The target is a putative transcriptional regulator from bacteria.

Target sequence: MKKKLLLSTALFFAGLVQANNIHLNQPLPAVTVTDSGEVTLQDGKIGHKPWYSQELKGKVRVLQHIAGRVSAQKMNNDLMVLLGKEKLNPKNYQTTTIINGDDEMFGTGFLIERAVNNGKKDHPGTQVVMDNKGVVKKAWDLKPEDSLIVVLDKAGKVRFVNEGKLTQAQIKEVLDLTQKLQ

Starting minibinder: DEFEEAVEEERKEIDVSPEDMEELVADMRESGFKDEDILEMLTLGKSYFKGPEEFLEVIRAEMKKRRAAQ

Predicted complex (target, then binder):
């Protein structure tokens, strides 16, 4: 009699399936962002250039894809702060942040753009990509309004992937991977 | 209700007068912002401006720009 309740509850949640199409030990699916693309800083001036996912080779990389809204930006900020403190060698490591402008709330784009540009000026070694059309979310089959964390090795292959807020154990795993894979 | 409480919380953190916040919220509504959009704007502005004078100046200028485009 009591056995039916235990069976149904356990089975229903045991198979949580990752919805995105990102797979361990494979490259990220190919994508190009041209609107606006990668944020550049030259002689103190912000600019943009086309960005290609093939550029994600050559360095160990923590990649963050976030909706252009406060809730997504805050979701894994703890990890990003800790990565900044590690002072990883820029010859071997780079952080990439991709911001999905298509998921912005109404009328806030000017503040998001201001924040992105100021962030690039404060951290010029970080790769920042502004994806106004949401082509990356579509190409990687990502959840809307969310945060994705990926760790890439120097060959551009996925060694960690998670959509949503990382647990403390996952934060430690990501930090350990960035050290190990250099 | 929940919106009004959230706006009051942001007002106190930003340190703007109740009168200035009331005018700003009304201005955003006239520009087509809904309650959730207003809260996002206040939260972002709180994070990126150094004080209440810059906060008001920048958002008022943006609302004026939007009215001129209508």
């Amino acid at each position: 009699m009591k056995k039916k309740l235990l069976l149904s509850t356990a089975l229903f949640f045991a198979g949580l399936v990752q919805a995105n199409n990102i797979h361990l030990n494979q490259p990220l699916p190919a994508v190009t962002v041209t609107d606006s693309g990668e944020v550049t800083l030259q002689d103190g001036k912000i600019g943009h250039k086309p960005w290609y996912s093939q550029e994600l080779k050559g360095k160990v990389r923590v990649l963050q894809h976030i909706a252009g809204r406060v809730s997504a930006q805050k979701m894994n900020n703890d990890l990003m702060v800790l990565l900044g403190k590690e002072k990883l060698n820029p010859k071997n490591y780079q952080t990439t942040t991709i911001i999905n402008g298509d998921d912005e709330m109404f009328g806030t784009g000017f503040l998001i753009e201001r924040a992105v540009n100021n962030g690039k000026k404060d951290h010029p070694g970080t790769q920042v990509v502004m994806d106004n059309k949401g082509v990356v979310k579509k190409a990687w089959d990502l959840k809307p309004e969310d945060s994705l964390i990926v760790v890439l090795d120097k060959a551009g292959k996925v060694r960690f992937v998670n959509e949503g807020k990382l647990t403390q154990a996952q934060i430690k795993e990501v930090l350990d991977l960035t050290q190990k894979l250099q | 209700d929940e919106f009004e409480e959230a706006v009051e919380e942001e007002r106190k953190e930003i340190d703007v007068s109740p009168e200035d916040m009331e005018e700003l919220v009304a201005d955003m509504r006239e520009s087509g912002f809904k309650d959730e959009d207003i809260l996002e704007m206040l939260t972002l502005g709180k994070s990126y401006f150094k004080g209440p004078e810059e906060f008001l100046e920048v958002i008022r200028a943006e609302m004026k720009k939007r009215r001129a485009a209508q």

All structures and binding changes described here are computed predictions, not laboratory measurements.

## Round 1: D37F/E40I

With D37F/E40I, both in binder helix 3, predicted affinity falls, so the starting design remains the parent sequence. There, D37 rests against target F106, while E40 touches target R69, V70, M105 and T108 and hydrogen-bonds to the V70 backbone. Isoleucine's side chain cannot make that bond, but the variant has no reliable pose, and neither swap can be blamed alone.

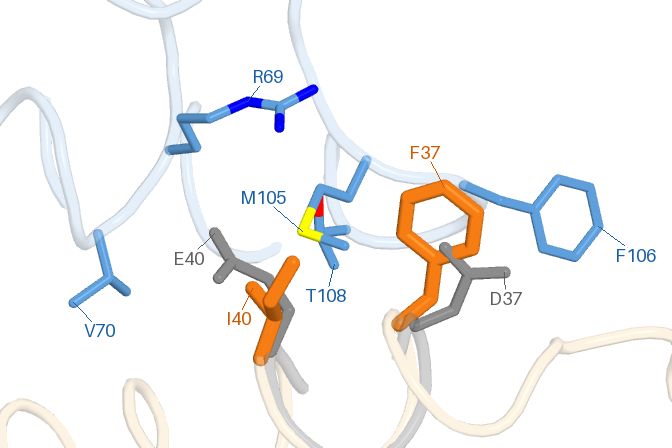
D37F/E40I laid onto the parent pose near target R69, V70, M105, F106 and T108, with old side chains gray, new ones orange and target residues blue. Only one of the repeated predictions is pictured each time, with dashes for its possible hydrogen bonds; a bond that most other predictions lack is treated as absent in the text.

## Round 2: E40F

E40F alone is also predicted to bind more weakly. The binder cannot be placed with confidence, so losing glutamate's hydrogen bond to target V70 is only a plausible cause.

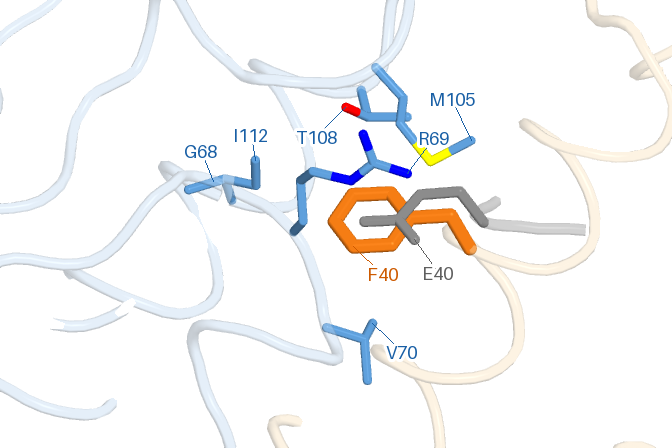
E40F near target R69, V70, M105 and T108.

## Round 3: F49V/R66H

Predicted affinity falls with F49V/R66H. In the parent, loop residue F49 lies against target L111 and R114, and R66 in helix 4 hydrogen-bonds to the backbone of target G107. The shorter replacements may not reach those partners, though the pose is too uncertain to tell.

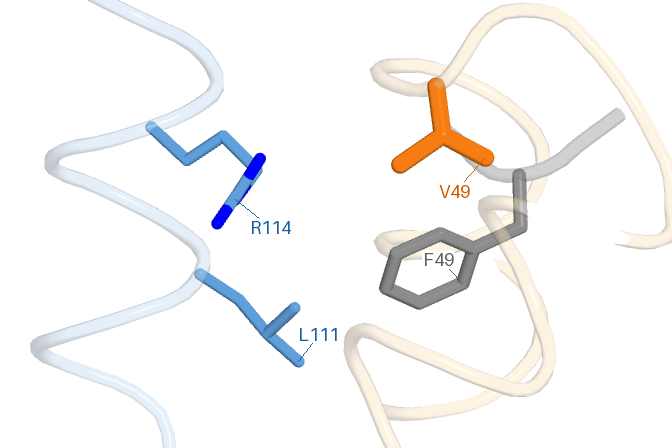
F49V beside target L111 and R114.

## Round 4: Y48G

Y48G, at the end of helix 3, raises predicted affinity sharply and gives the new parent sequence. Tyrosine's contact with target A115 is replaced by a hydrogen bond from the glycine backbone to target R114. Binder I59 now meets target F110 and L111, although R66 loses its bond to G107. Removing the bulky ring probably lets the binder settle closer to the target helix.

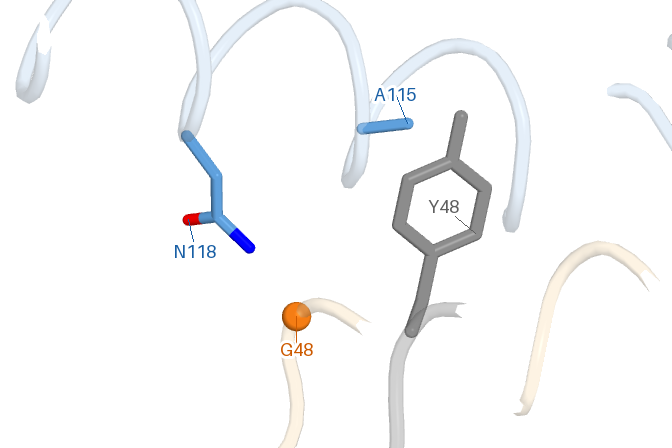
Y48G near target A115 and N118.

## Round 5: F49L

On this parent, F49L is predicted to bind far more weakly and is dropped. The phenylalanine here touches target R114, while the leucine variant has no dependable pose. The contacts do not explain so large a loss.

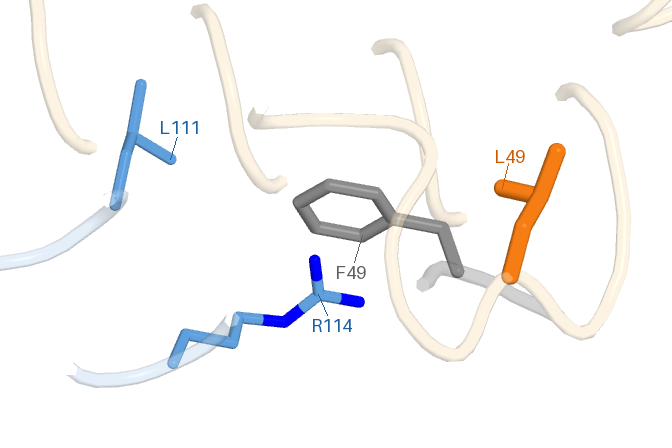
F49L beside target L111 and R114.

## Round 6: F49W/E62W

Predicted affinity falls steeply with F49W/E62W. In the parent, F49 contacts target R114, and E62 in helix 4 lies against target F110. The tryptophans may crowd this surface, but their placement is unreliable and their effects cannot be separated.

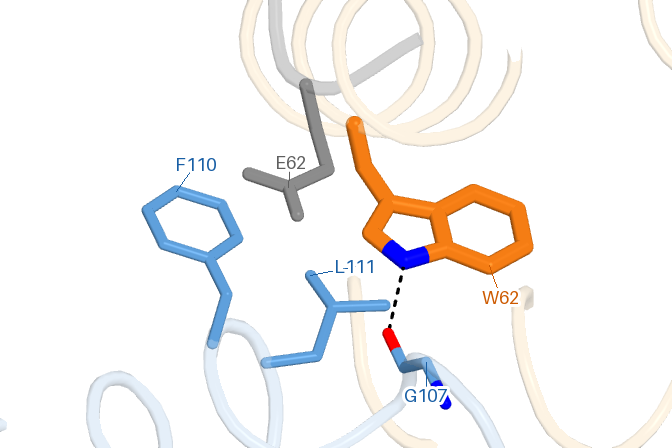
E62W near target G107, F110 and L111.

## Round 7: D37V/T43A

D37V/T43A, in helix 3, is predicted to bind more tightly and becomes the parent sequence. Where D37 rested on target F106, valine only grazes M105, F106 and T108, while A43 keeps threonine's contact with target V70. Binder R66 regains its bond to G107, but binder F33 and M41 lose target F106 and T108, respectively. Shedding polar groups beside hydrophobic target residues may help, though either swap could be responsible.

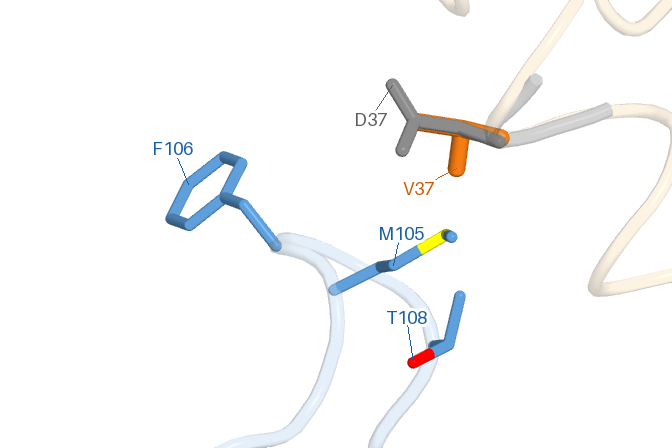
D37V near target M105, F106 and T108.

## Round 8: S47I

S47I leaves predicted affinity about the same and is not kept. This helix 3 serine has no stable partner, whereas isoleucine reaches target V70 and Q73. Binder E54 and F55 also engage target N118 and L111, respectively, but R66 releases G107, so gains and losses may cancel.

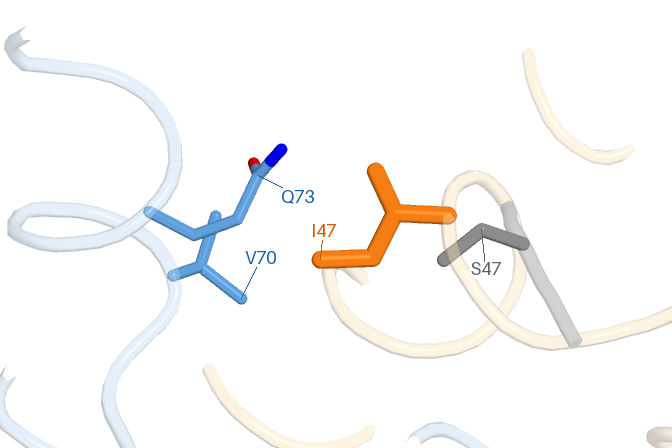
S47I beside target V70 and Q73.

## Round 9: V58E

V58E, in helix 4, lowers predicted affinity. Valine sits against target F110, whereas glutamate turns to target R114 and forms a salt bridge. The charge pair apparently does not repay the lost hydrophobic contact.

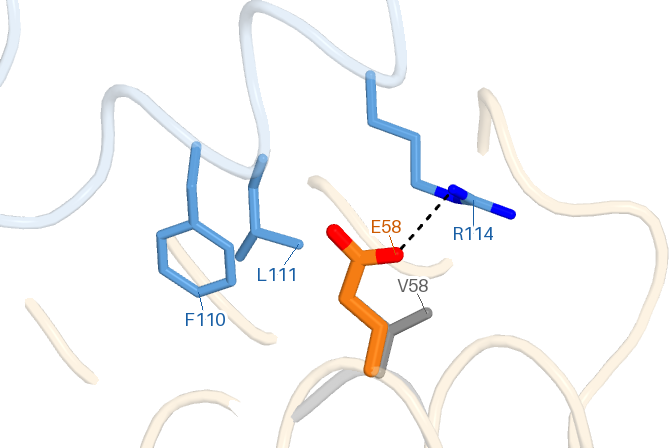
V58E near target F110, L111 and R114.

## Round 10: E40F

Tried on the current parent, E40F is predicted to bind far more weakly. The hydrogen bond to target V70 disappears and the binder shifts, with the ring against target I99, M105 and I112 and the F40 backbone bonded to Q73. Binder E10 gains a salt bridge to target K74, but F33, E36 and A43 lose their former partners. This suggests that E40 holds helix 3 in register.

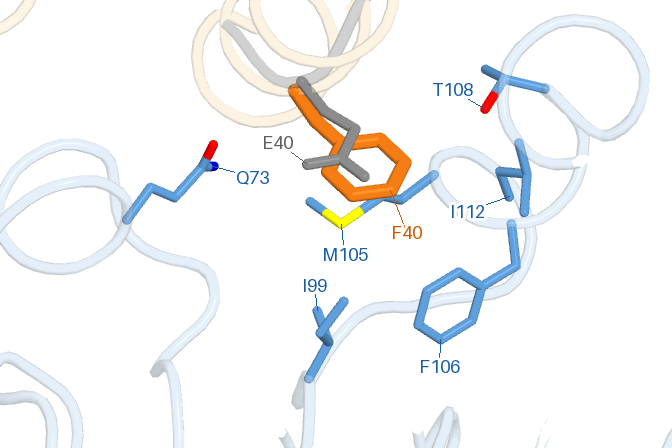
E40F, with the old binder laid onto the new pose, near target Q73, I99, M105 and I112.

## Round 11: M41H/F49E

M41H/F49E brings a large fall in predicted affinity. In helix 3, H41 keeps methionine's contacts with target F110 and L111, touches T108 and hydrogen-bonds to the G107 backbone. E49, however, loses the ring's hold on target L111 and R114. Both swaps put polar groups by a hydrophobic patch, and either could be costly.

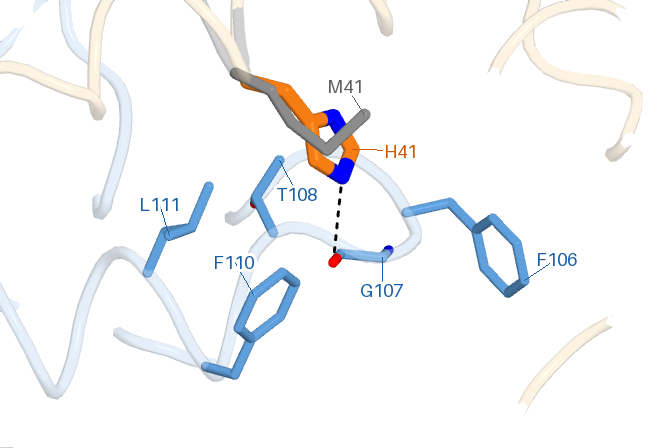
M41H among target G107, T108, F110 and L111.

## Round 12: K46M

Predicted affinity falls with K46M, in helix 3. The lysine sits near target K74, a like charge, and methionine makes no lasting contact. Removing a repulsion ought to help, so the contacts leave this result unexplained.

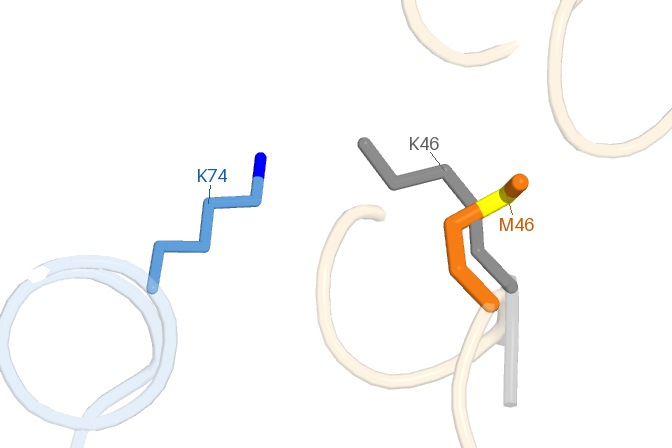
K46M near target K74.

## Round 13: G48Y/E53K

G48Y/E53K is predicted to bind much more weakly. The parent's G48 backbone now hydrogen-bonds to target N118; tyrosine trades that for contact with A115, and binder I59 leaves target F110 and L111. Position 53, in helix 4, has no stable contact either way. Together with round 4, this points to the tyrosine as the likely cause.

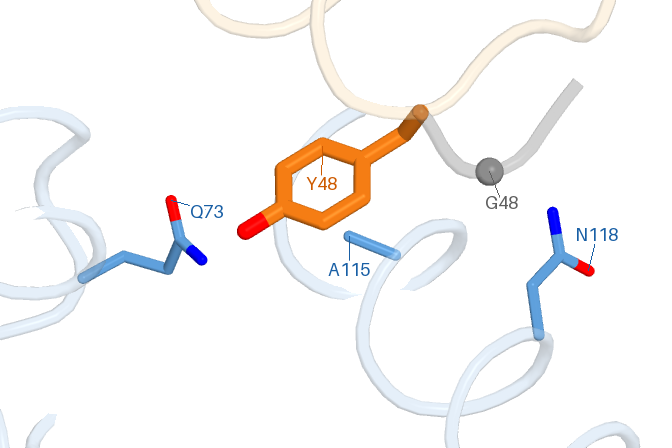
G48Y near target Q73, A115 and N118.

## Round 14: F49H

With F49H, predicted affinity is essentially unchanged, and the parent stays. Phenylalanine lies against target L111 and R114, while histidine merely brushes R114, and binder I59 loses F110 and L111. A new contact between binder L44 and target T108 may compensate.

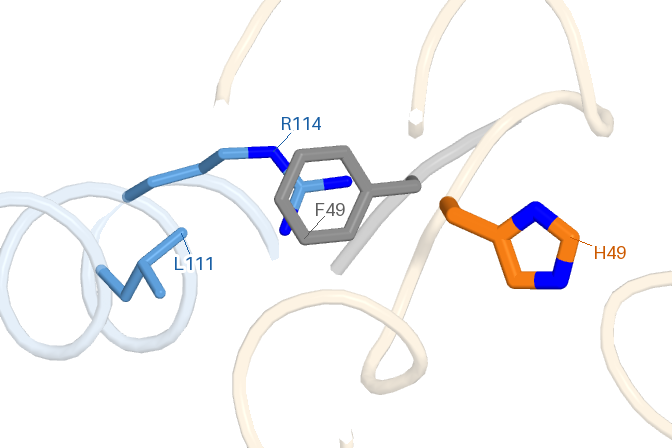
F49H beside target L111 and R114.

## Round 15: F49L

On the current parent, F49L raises predicted affinity and is carried forward. Leucine keeps the contacts with target L111 and R114, and its neighbour K50 now touches target N118 and forms a salt bridge with D122. Binder L44 gains T108, while I59 loses L111. The smaller side chain may let the loop seat better. The same swap fared badly in round 5, so its effect appears to depend on D37V, T43A or both.

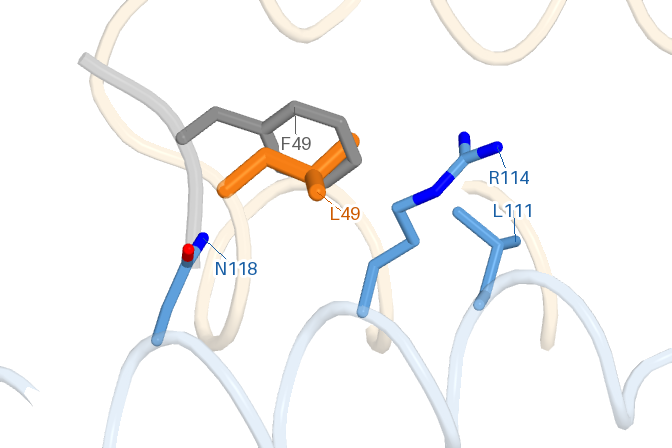
F49L near target L111, R114 and N118.

## Round 16: L44K

Predicted affinity falls sharply with L44K. This helix 3 leucine nestles among target V70, T108, L111 and I112. Lysine keeps those neighbours and adds hydrogen bonds to T108 and the G68 backbone, but these probably cannot pay for burying a charge in a largely hydrophobic pocket.

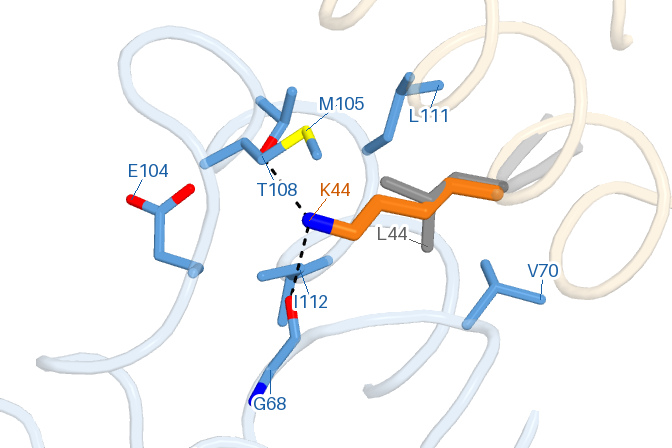
L44K among target G68, V70, T108, L111 and I112.

## Round 17: L44I

L44I makes no real difference to predicted affinity and is not adopted. Isoleucine touches the same target residues as leucine, and binder E54 picks up target R114. The pocket seems to accept either branching pattern.

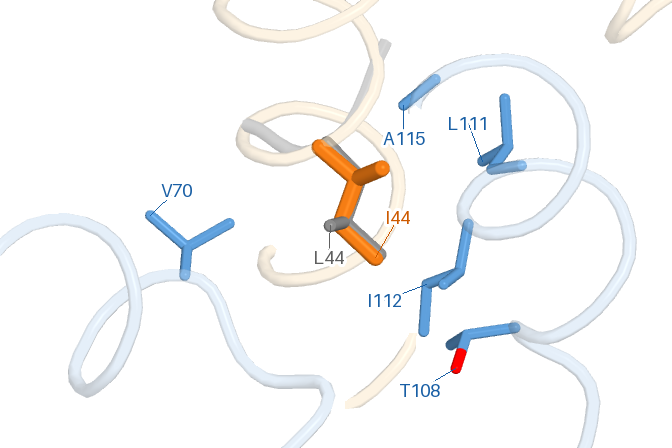
L44I among target V70, T108, L111 and I112.

## The final design

The best design carries D37V/T43A/Y48G/F49L. Its interface is modelled with confidence, and it is predicted to bind far more tightly than the start.

Final sequence: DEFEEAVEEERKEIDVSPEDMEELVADMRESGFKDEVILEMLALGKSGLKGPEEFLEVIRAEMKKRRAAQ

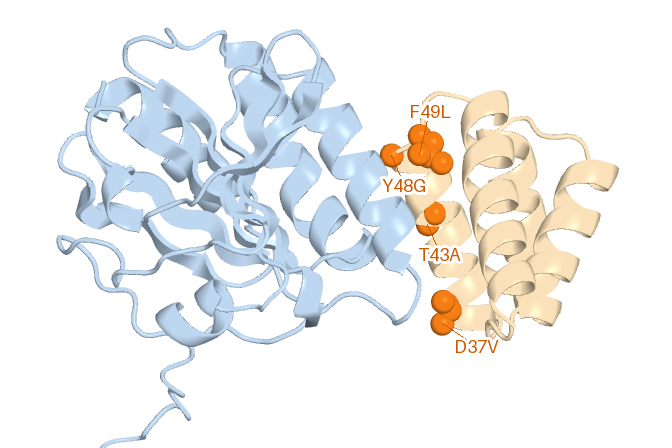
The final complex, with the target pale blue, the binder pale orange and side chains that differ from the start as orange spheres.

## What this target wants

The predictions favor a hydrophobic centre, with leucine or isoleucine at binder position 44 filling the pocket of target V70, T108, L111 and I112. Binder M41, V58 and I59 cover target F110 beside it. Polar contacts flank this centre: binder E40 and R66 bond to the backbones of target V70 and G107, respectively, and K50 pairs with target D122. Of these polar residues, only E40 is tested alone.

They also favor glycine over tyrosine at 48, where the binder backbone approaches target N118, and the small nonpolar pair V37 and A43. Leucine is preferred at 49, but only on the parent carrying that pair.

The swaps to avoid are an aromatic ring at 40, lysine at 44, glutamate at 58 and, for unclear reasons, methionine at 46. On this surface, a new hydrogen bond or salt bridge is not predicted to make up for replacing a hydrophobic side chain in the centre with a charged one.